Student: The target is the sulfur carrier subunit of molybdopterin synthase: MITLLLFAELAERLNTKEMQIDASGKSLKEVKEMVKEQHEGIAHVIDQSMIAVNEEYAEGTEVLKDGDVIAFIPPVSGG

The starting binder is a nanobody: DVQLVESGGGLVQPGGSLRLSCAASESISGAFLMAWYRQGPGEQRELVAVILMKGSTKYADSVKGRFTISRDNAKNMVYLLMSNLRPEDTAVYYCNRDLDRPWGQGTQVTVSS

Predicted complex (target, then binder):
């Protein structure tokens, strides 16, 4: 199980600051696409967001393991 | 409920430097991120710099290479070192935890020749 943390517009639009994802063994890119497919109305915000894995910025090829914490951090501009 | 108090602002000439401080009322060691925002006259508040729990940083393009964010978890302090300041850096600067409320009162930075 992977914990996804949500901030700013993402947290507001999804009405939660956190969700659990059954995605151990998947790449960050795969998880990003899974979330975008489940929440098409915010896919563009997710695409513009910075992504962190375990409190460090990360690339899409990283493979996630059980207990990992990922974060989608929306872009710096307001709104 | 964390209280954030910003300080260190002032009037400075272009090319100058300032160091902003942010004192938190509670431990920041558990914060996923700490951030500085700014709001210029008639503008929306914009995110300037972010520092993650393990120290990774990101900056707005407008300040990249000139500003440095840091955090001292032992002292519950966050800092923004600003160098080579420009008039367009004039704004009220706000410290923030996890991109969430509440906002502090901010500290005014004015860059004018």
């Amino acid at each position: 199980m992977i914990t996804l943390l949500l901030f700013a517009e993402l947290a507001e639009r999804l009405n939660t600051k956190e969700m659990q994802i059954d995605a151990s063994g998947k790449s960050l890119k795969e998880v990003k696409e899974m979330v975008k497919e489940q929440h098409e109305g915010i896919a563009h915000v997710i695409d513009q967001s910075m992504i962190a894995v375990n409190e460090e910025y990360a690339e899409g090829t990283e493979v996630l393991k059980d207990g990992d914490v990922i974060a989608f951090i929306p872009p710096v501009s307001g709104g | 409920d964390v209280q954030l108090v910003e300080s260190g602002g002032g009037l400075v000439q272009p090319g100058g430097s300032l160091r902003l401080s942010c004192a938190a009322s509670e431990s920041i060691s558990g914060a996923f991120l700490m951030a500085w925002y700014r709001q210029g006259p008639g503008e929306q508040r914009e995110l300037v710099a972010v520092i993650l729990m393990k120290g990774s940083t990101k900056y707005a393009d407008s300040v990249k290479g000139r500003f440095t964010i840091s955090r001292d978890n032992a002292k519950n302090m966050v800092y923004l070192l600003m160098s080579n300041l420009r008039p367009e850096d004039t704004a009220v600067y706000y410290c923030n935890r996890d991109l969430d409320r509440p906002w502090g009162q901010g500290t005014q930075v004015t860059v004018s020749s």

How does it sit on the target?

Tutor: Every structure and change in binding here is predicted, not measured. Numbering runs sequentially along each chain, without an antibody scheme.

In CDR1, Phe32 lies against target Leu5, Phe7, Ala52, Glu55 and Ala71, a mostly hydrophobic patch, and Leu33 meets target Ile73. CDR2 covers the target's Asn54 to Tyr57 loop, with Lys58 reaching target Met50. In CDR3, Leu99 touches target Phe7, and Asp100 forms a salt bridge with target Lys17.

Student: True or false: the first trial, Leu52His + Lys58Arg, costs some binding.

Tutor: True, predicted binding falls, so the starting design stays. Leu52 rests on target Glu55, Glu56 and Tyr57, and Lys58 on target Met50 and Tyr57. The variant has no reliable pose, so either the more polar histidine or the broader arginine could be responsible.

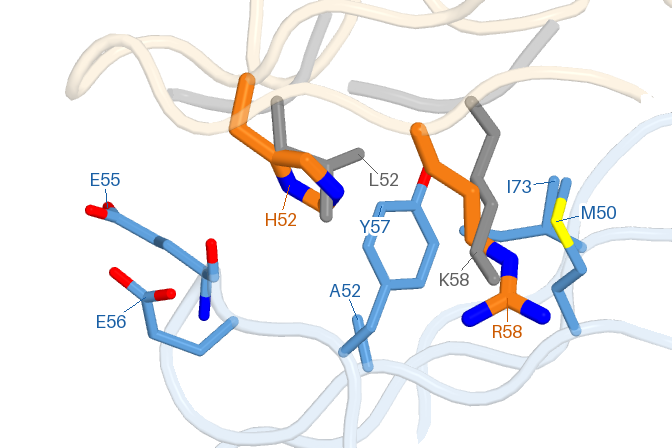
Leu52His + Lys58Arg, with old side chains gray, new ones orange, and target residues including Met50, Glu55 and Tyr57 blue. The close-ups each come from a single predicted structure, whose polar contacts are dashed; some don't hold up in repeat predictions, and the text doesn't count them.

Student: If we swap in Ser29Ala + Ser56Gly, does the binder hold on any differently?

Tutor: Not really; the prediction is about the same, and neither is kept. Binder position 29 has no steady contact either way. Gly56 gives up most of serine's contact with target Tyr57, apparently at little cost.

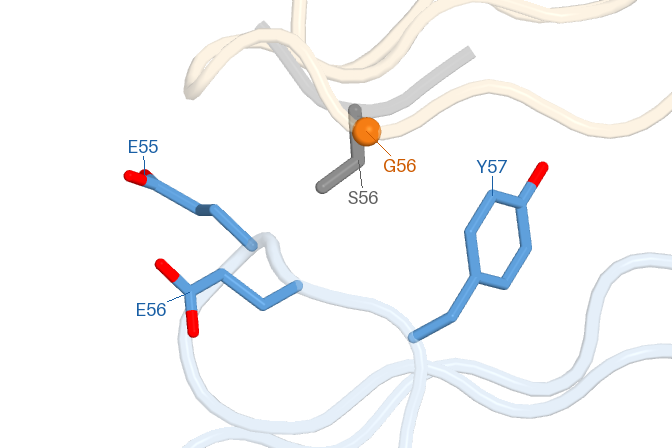
Ser56Gly beside target Glu55, Glu56 and Tyr57.

Student: Does Ser56Tyr + Asp98Leu + Leu99Tyr give the target a stronger partner?

Tutor: No, a weaker one is predicted, and it is dropped. Large rings replace Ser56, against target Tyr57, and Leu99, against target Phe7, while binder position 98 loses its charge. Crowding is possible, but the variant cannot be placed with confidence.

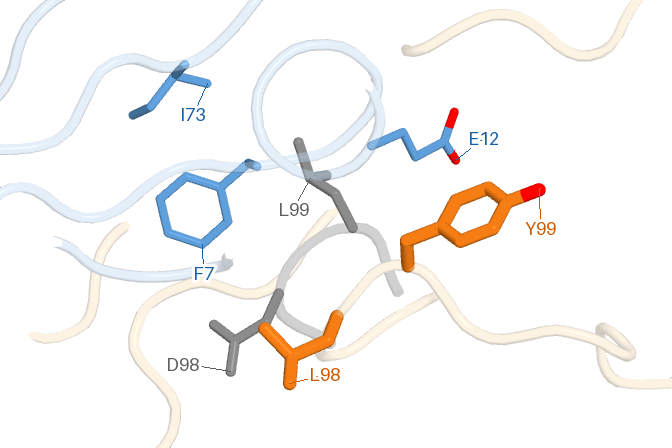
Leu99Tyr + Asp98Leu, laid onto the earlier design's pose, with target Phe7, Glu12 and Ile73.

Student: True or false: Val50Arg + Asp100Gln loses binding.

Tutor: True, as modelled, so both are discarded. Val50, which only grazes target Tyr57, becomes long and charged, and glutamine cannot keep Asp100's salt bridge to target Lys17. Without a dependable pose, the cause stays open.

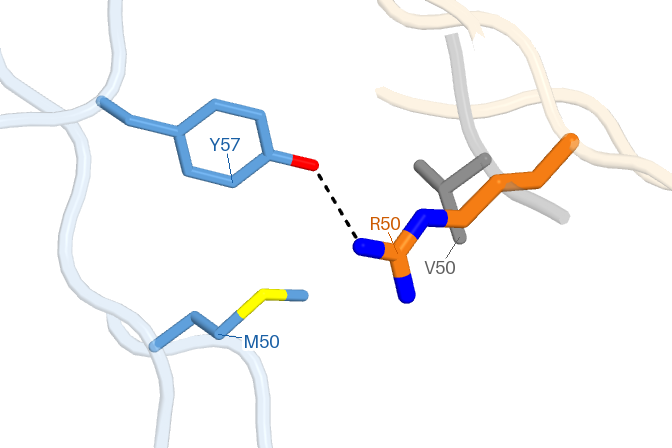
Val50Arg with target Met50 and Tyr57.

Student: Does Phe32Ile + Lys58Trp + Leu99Phe change the binder's hold?

Tutor: Yes, it is predicted to loosen, and the starting design remains the best design so far. The binder loses its ring on the target's Leu5 and Phe7 patch and gains bulky rings elsewhere. The new pose is too uncertain to show which matters.

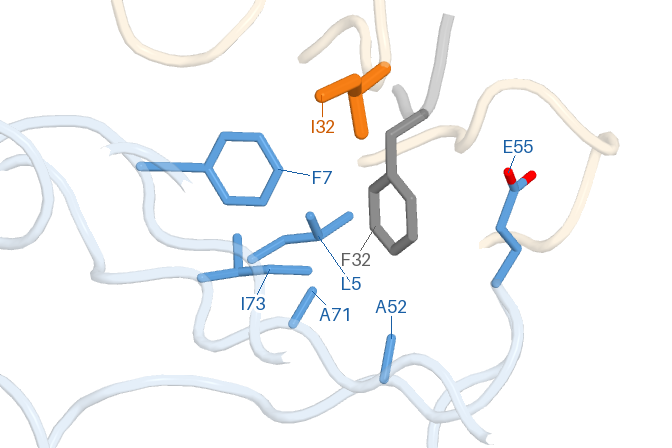
Phe32Ile with target Leu5, Phe7, Glu55 and Ala71.

Student: Would Phe32Tyr + Leu52Met + Thr57Met make a stronger partner?

Tutor: No, an equivalent one by prediction, so it is set aside. Tyr32 keeps phenylalanine's contacts except target Ala52. Met52 trades target Glu56 for Ile73, and binder position 57 still only brushes target Tyr57. Similar side chains seem tolerated at binder positions 32 and 52.

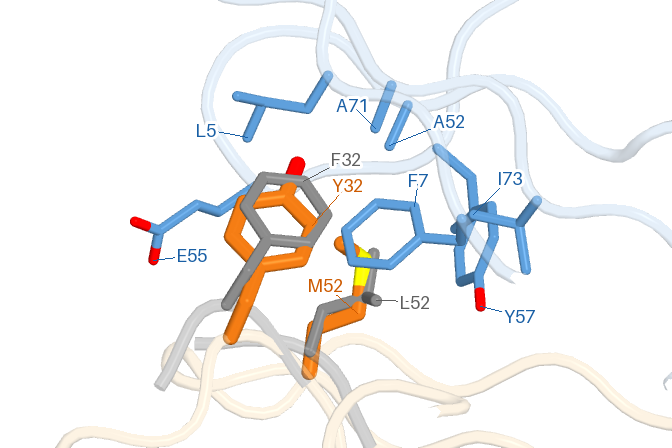
Phe32Tyr + Leu52Met with target Phe7, Glu55, Tyr57 and Ile73.

Student: True or false: Phe32Tyr + Met53Arg weakens binding.

Tutor: False; it gains predicted binding and becomes the best design so far. Arg53 lies against target Glu55 as methionine does, and its positive charge adds a salt bridge, though binder Lys54 loses contact with target Glu56. Tyr32 sits as in the previous trial. The salt bridge is the likelier cause, but neither mutation is tested alone.

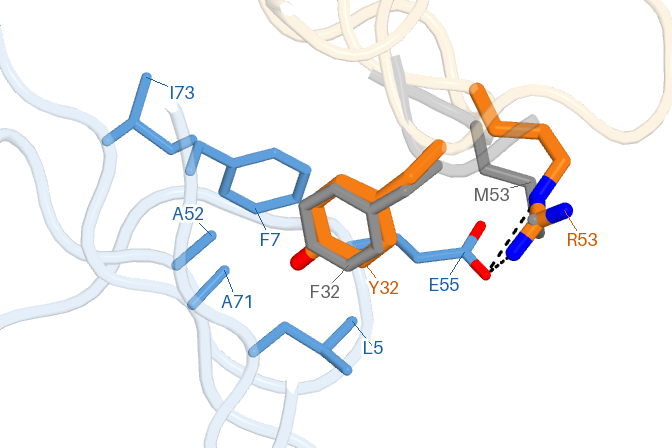
Phe32Tyr + Met53Arg with target Leu5, Phe7, Glu55 and Ala71.

Student: If we put Tyr32His + Val50Lys into that design, does it hold on differently?

Tutor: Yes, its computed hold weakens, so Tyr32 and Val50 stay. His32 hydrogen-bonds to target Glu55 but no longer reaches Ala71, while Lys50 meets target Ile73 and Leu99 gains target Val76. A smaller ring and a charge beside hydrophobic surface may outweigh the new contacts.

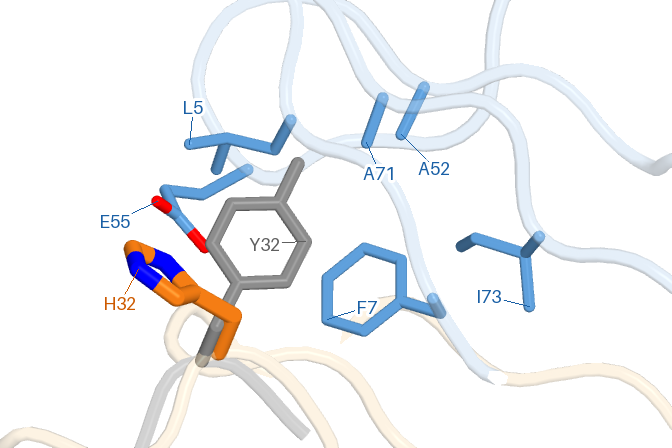
Tyr32His with target Leu5, Phe7, Glu55 and Ala71.

Student: Is Arg53Phe + Asp98Leu a stronger partner than the best design so far?

Tutor: No, it is predicted to be weaker and is not kept. Phenylalanine cannot form the salt bridge to target Glu55, a plausible cost. However, Asp98, against target Phe7, changes too, and no trustworthy pose emerges.

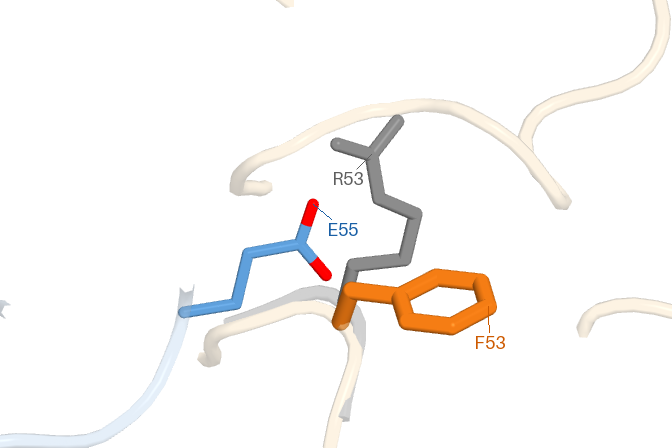
Arg53Phe with target Glu55.

Student: True or false: Lys58Tyr + Asp100Gln costs binding.

Tutor: False; predicted binding is retained, though the pair is not adopted. Tyr58 covers target Met50 and Tyr57 as lysine does. Gln100 loses the salt bridge to target Lys17, which suggests that bridge is dispensable and casts suspicion on Val50Arg in the earlier pairing.

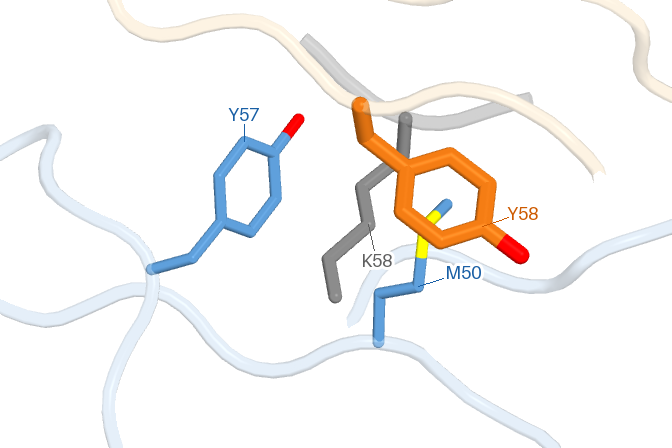
Lys58Tyr with target Met50 and Tyr57.

Student: With Ser56Ala + Thr57Ile, is the hold any different?

Tutor: Yes, it is predicted to hold better, and both mutations carry forward. Ala56 still rests on target Tyr57, and binder Ile57 hardly touches it, so the contacts don't explain the gain. Less polar side chains may suit that ring's surroundings or steady CDR2.

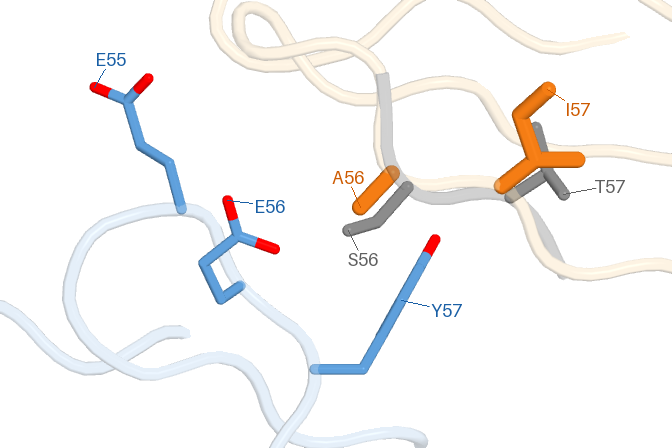
Ser56Ala + Thr57Ile with target Glu55, Glu56 and Tyr57.

Student: Does adding Leu33Phe + Lys58Ala give a stronger partner?

Tutor: No, a weaker one in the prediction, so the pair is dropped. Phe33 reaches target Phe7 as well as Ile73, while Ala58 keeps target Tyr57 but loses Met50. New contacts elsewhere, including a hydrogen bond from Tyr32 to target Glu55's backbone, make the loss hard to explain, though thinner packing at binder position 58 may contribute.

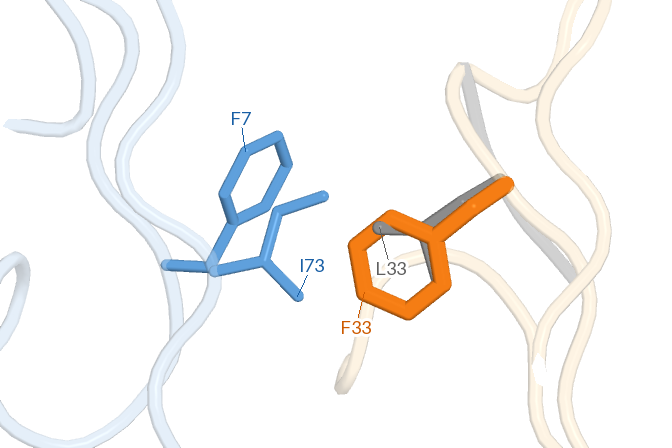
Leu33Phe with target Phe7 and Ile73.

Student: True or false: Val50Pro + Leu99Gly gives up binding.

Tutor: False; modelled binding is about level, and the best design so far stands. Pro50 settles against target Met50, with a backbone hydrogen bond to target Tyr57. In the framework, Leu47 gains target Met50, and Arg45 bonds backbone to backbone with target Ser77. Losses seem to offset this: Gly99 leaves target Phe7, Leu33 leaves target Ile73, and Tyr37 leaves target Val76.

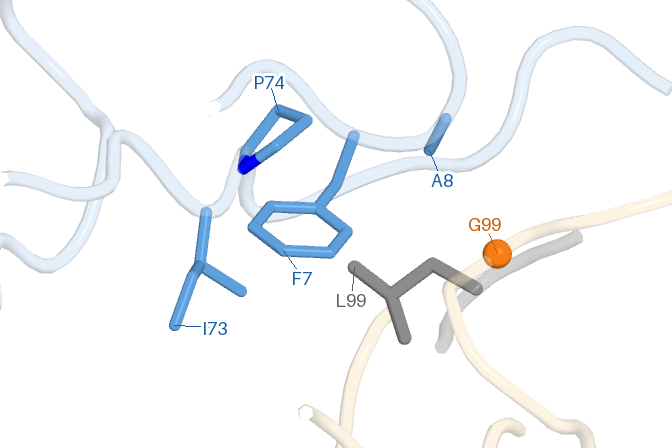
Leu99Gly with target Phe7, Ala8, Ile73 and Pro74.

Student: If we swap in Lys58Ala + Leu99Gly, does the hold change?

Tutor: Not really; it is predicted to be much as before, and is not adopted. Here Ala58 keeps both target Met50 and Tyr57, so lysine appears not to be essential. Arg45's bond to target Ser77 reappears and Tyr37 again leaves target Val76, suggesting both shifts follow the shared Leu99Gly.

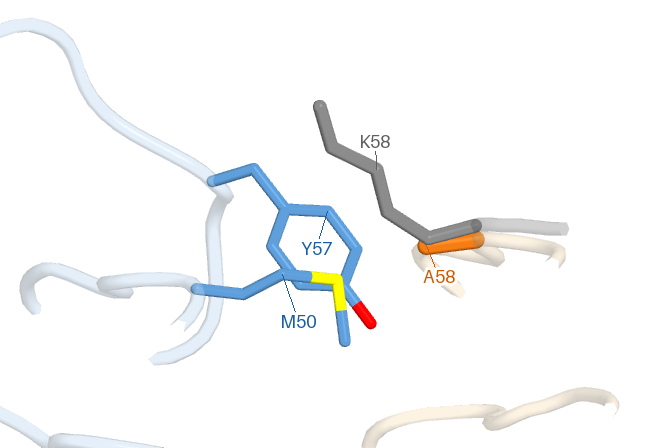
Lys58Ala with target Met50 and Tyr57.

Student: Does Leu33Phe + Val50Pro + Leu99Gly give the target a stronger partner?

Tutor: Yes, a stronger one is predicted, and all three are kept. The contacts gained with Val50Pro + Leu99Gly return, and Phe33 now spans target Phe7 and Ile73. Since that pair alone comes out level, Phe33 makes the difference in this setting, probably by replacing the packing the pair gives up. The benefit seems to depend on context, given the result with Lys58Ala.

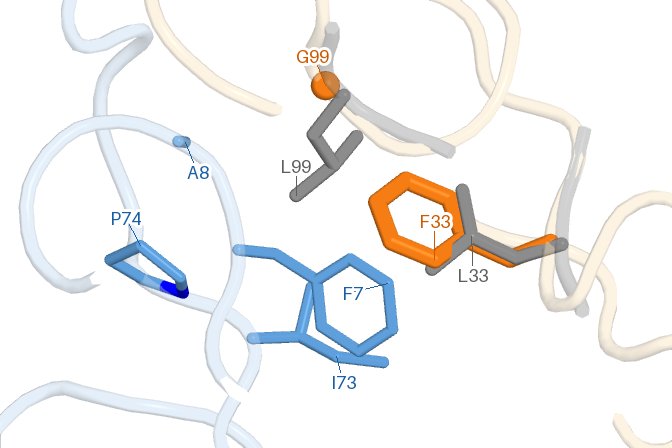
Leu99Gly + Leu33Phe with target Phe7, Ala8, Ile73 and Pro74.

Student: True or false: Tyr32Ser + Arg53Lys costs that design some binding.

Tutor: True, predicted binding is lost, and neither is kept. Ser32 retains target Phe7 but not Leu5, Glu55 or Ala71. Lys53, although positive, scarcely reaches target Glu55 and forms no salt bridge. Either loss could matter, and a new backbone hydrogen bond from Gly99 to target Ser77 apparently cannot compensate.

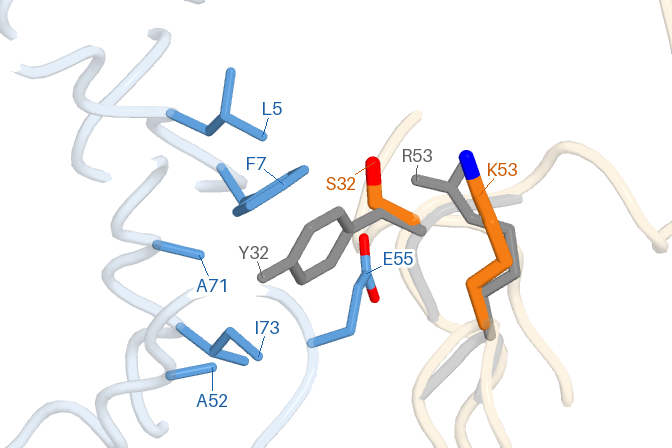
Tyr32Ser + Arg53Lys with target Leu5, Phe7, Glu55 and Ala71.

Student: Which design is best overall?

Tutor: The one carrying Phe32Tyr + Leu33Phe + Val50Pro + Met53Arg + Ser56Ala + Thr57Ile + Leu99Gly: DVQLVESGGGLVQPGGSLRLSCAASESISGAYFMAWYRQGPGEQRELVAPILRKGAIKYADSVKGRFTISRDNAKNMVYLLMSNLRPEDTAVYYCNRDGDRPWGQGTQVTVSS

It is predicted to bind far better than the start, with moderate confidence in the modelled interface.

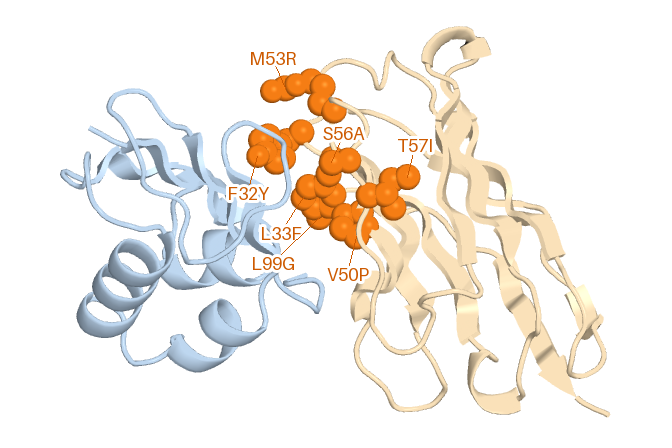
The final complex, with the target pale blue, the binder pale orange, and side chains that differ from the start as orange spheres.

Student: So what does this target want from a binder?

Tutor: The predictions favor large aromatic side chains at binder positions 32 and 33, covering target Leu5, Phe7, Ala71 and Ile73, with Phe33 accompanied by Pro50 and Gly99. They favor arginine at binder position 53, paired with target Glu55. Around target Met50 and Tyr57, they favor compact, largely nonpolar packing from Pro50, Leu52 and Ala56, with Ile57 alongside. The binder's framework also contributes, with Arg45 and Leu47 hydrogen-bonding to the backbone of the target's tail at Ser77 and Pro75.

Charge looks optional at binder positions 58 and 100. The predictions disfavor shrinking binder residue 32, replacing Arg53, putting a long positive side chain at 50, or putting leucine at 98, though each warning rests on mutations made in combination.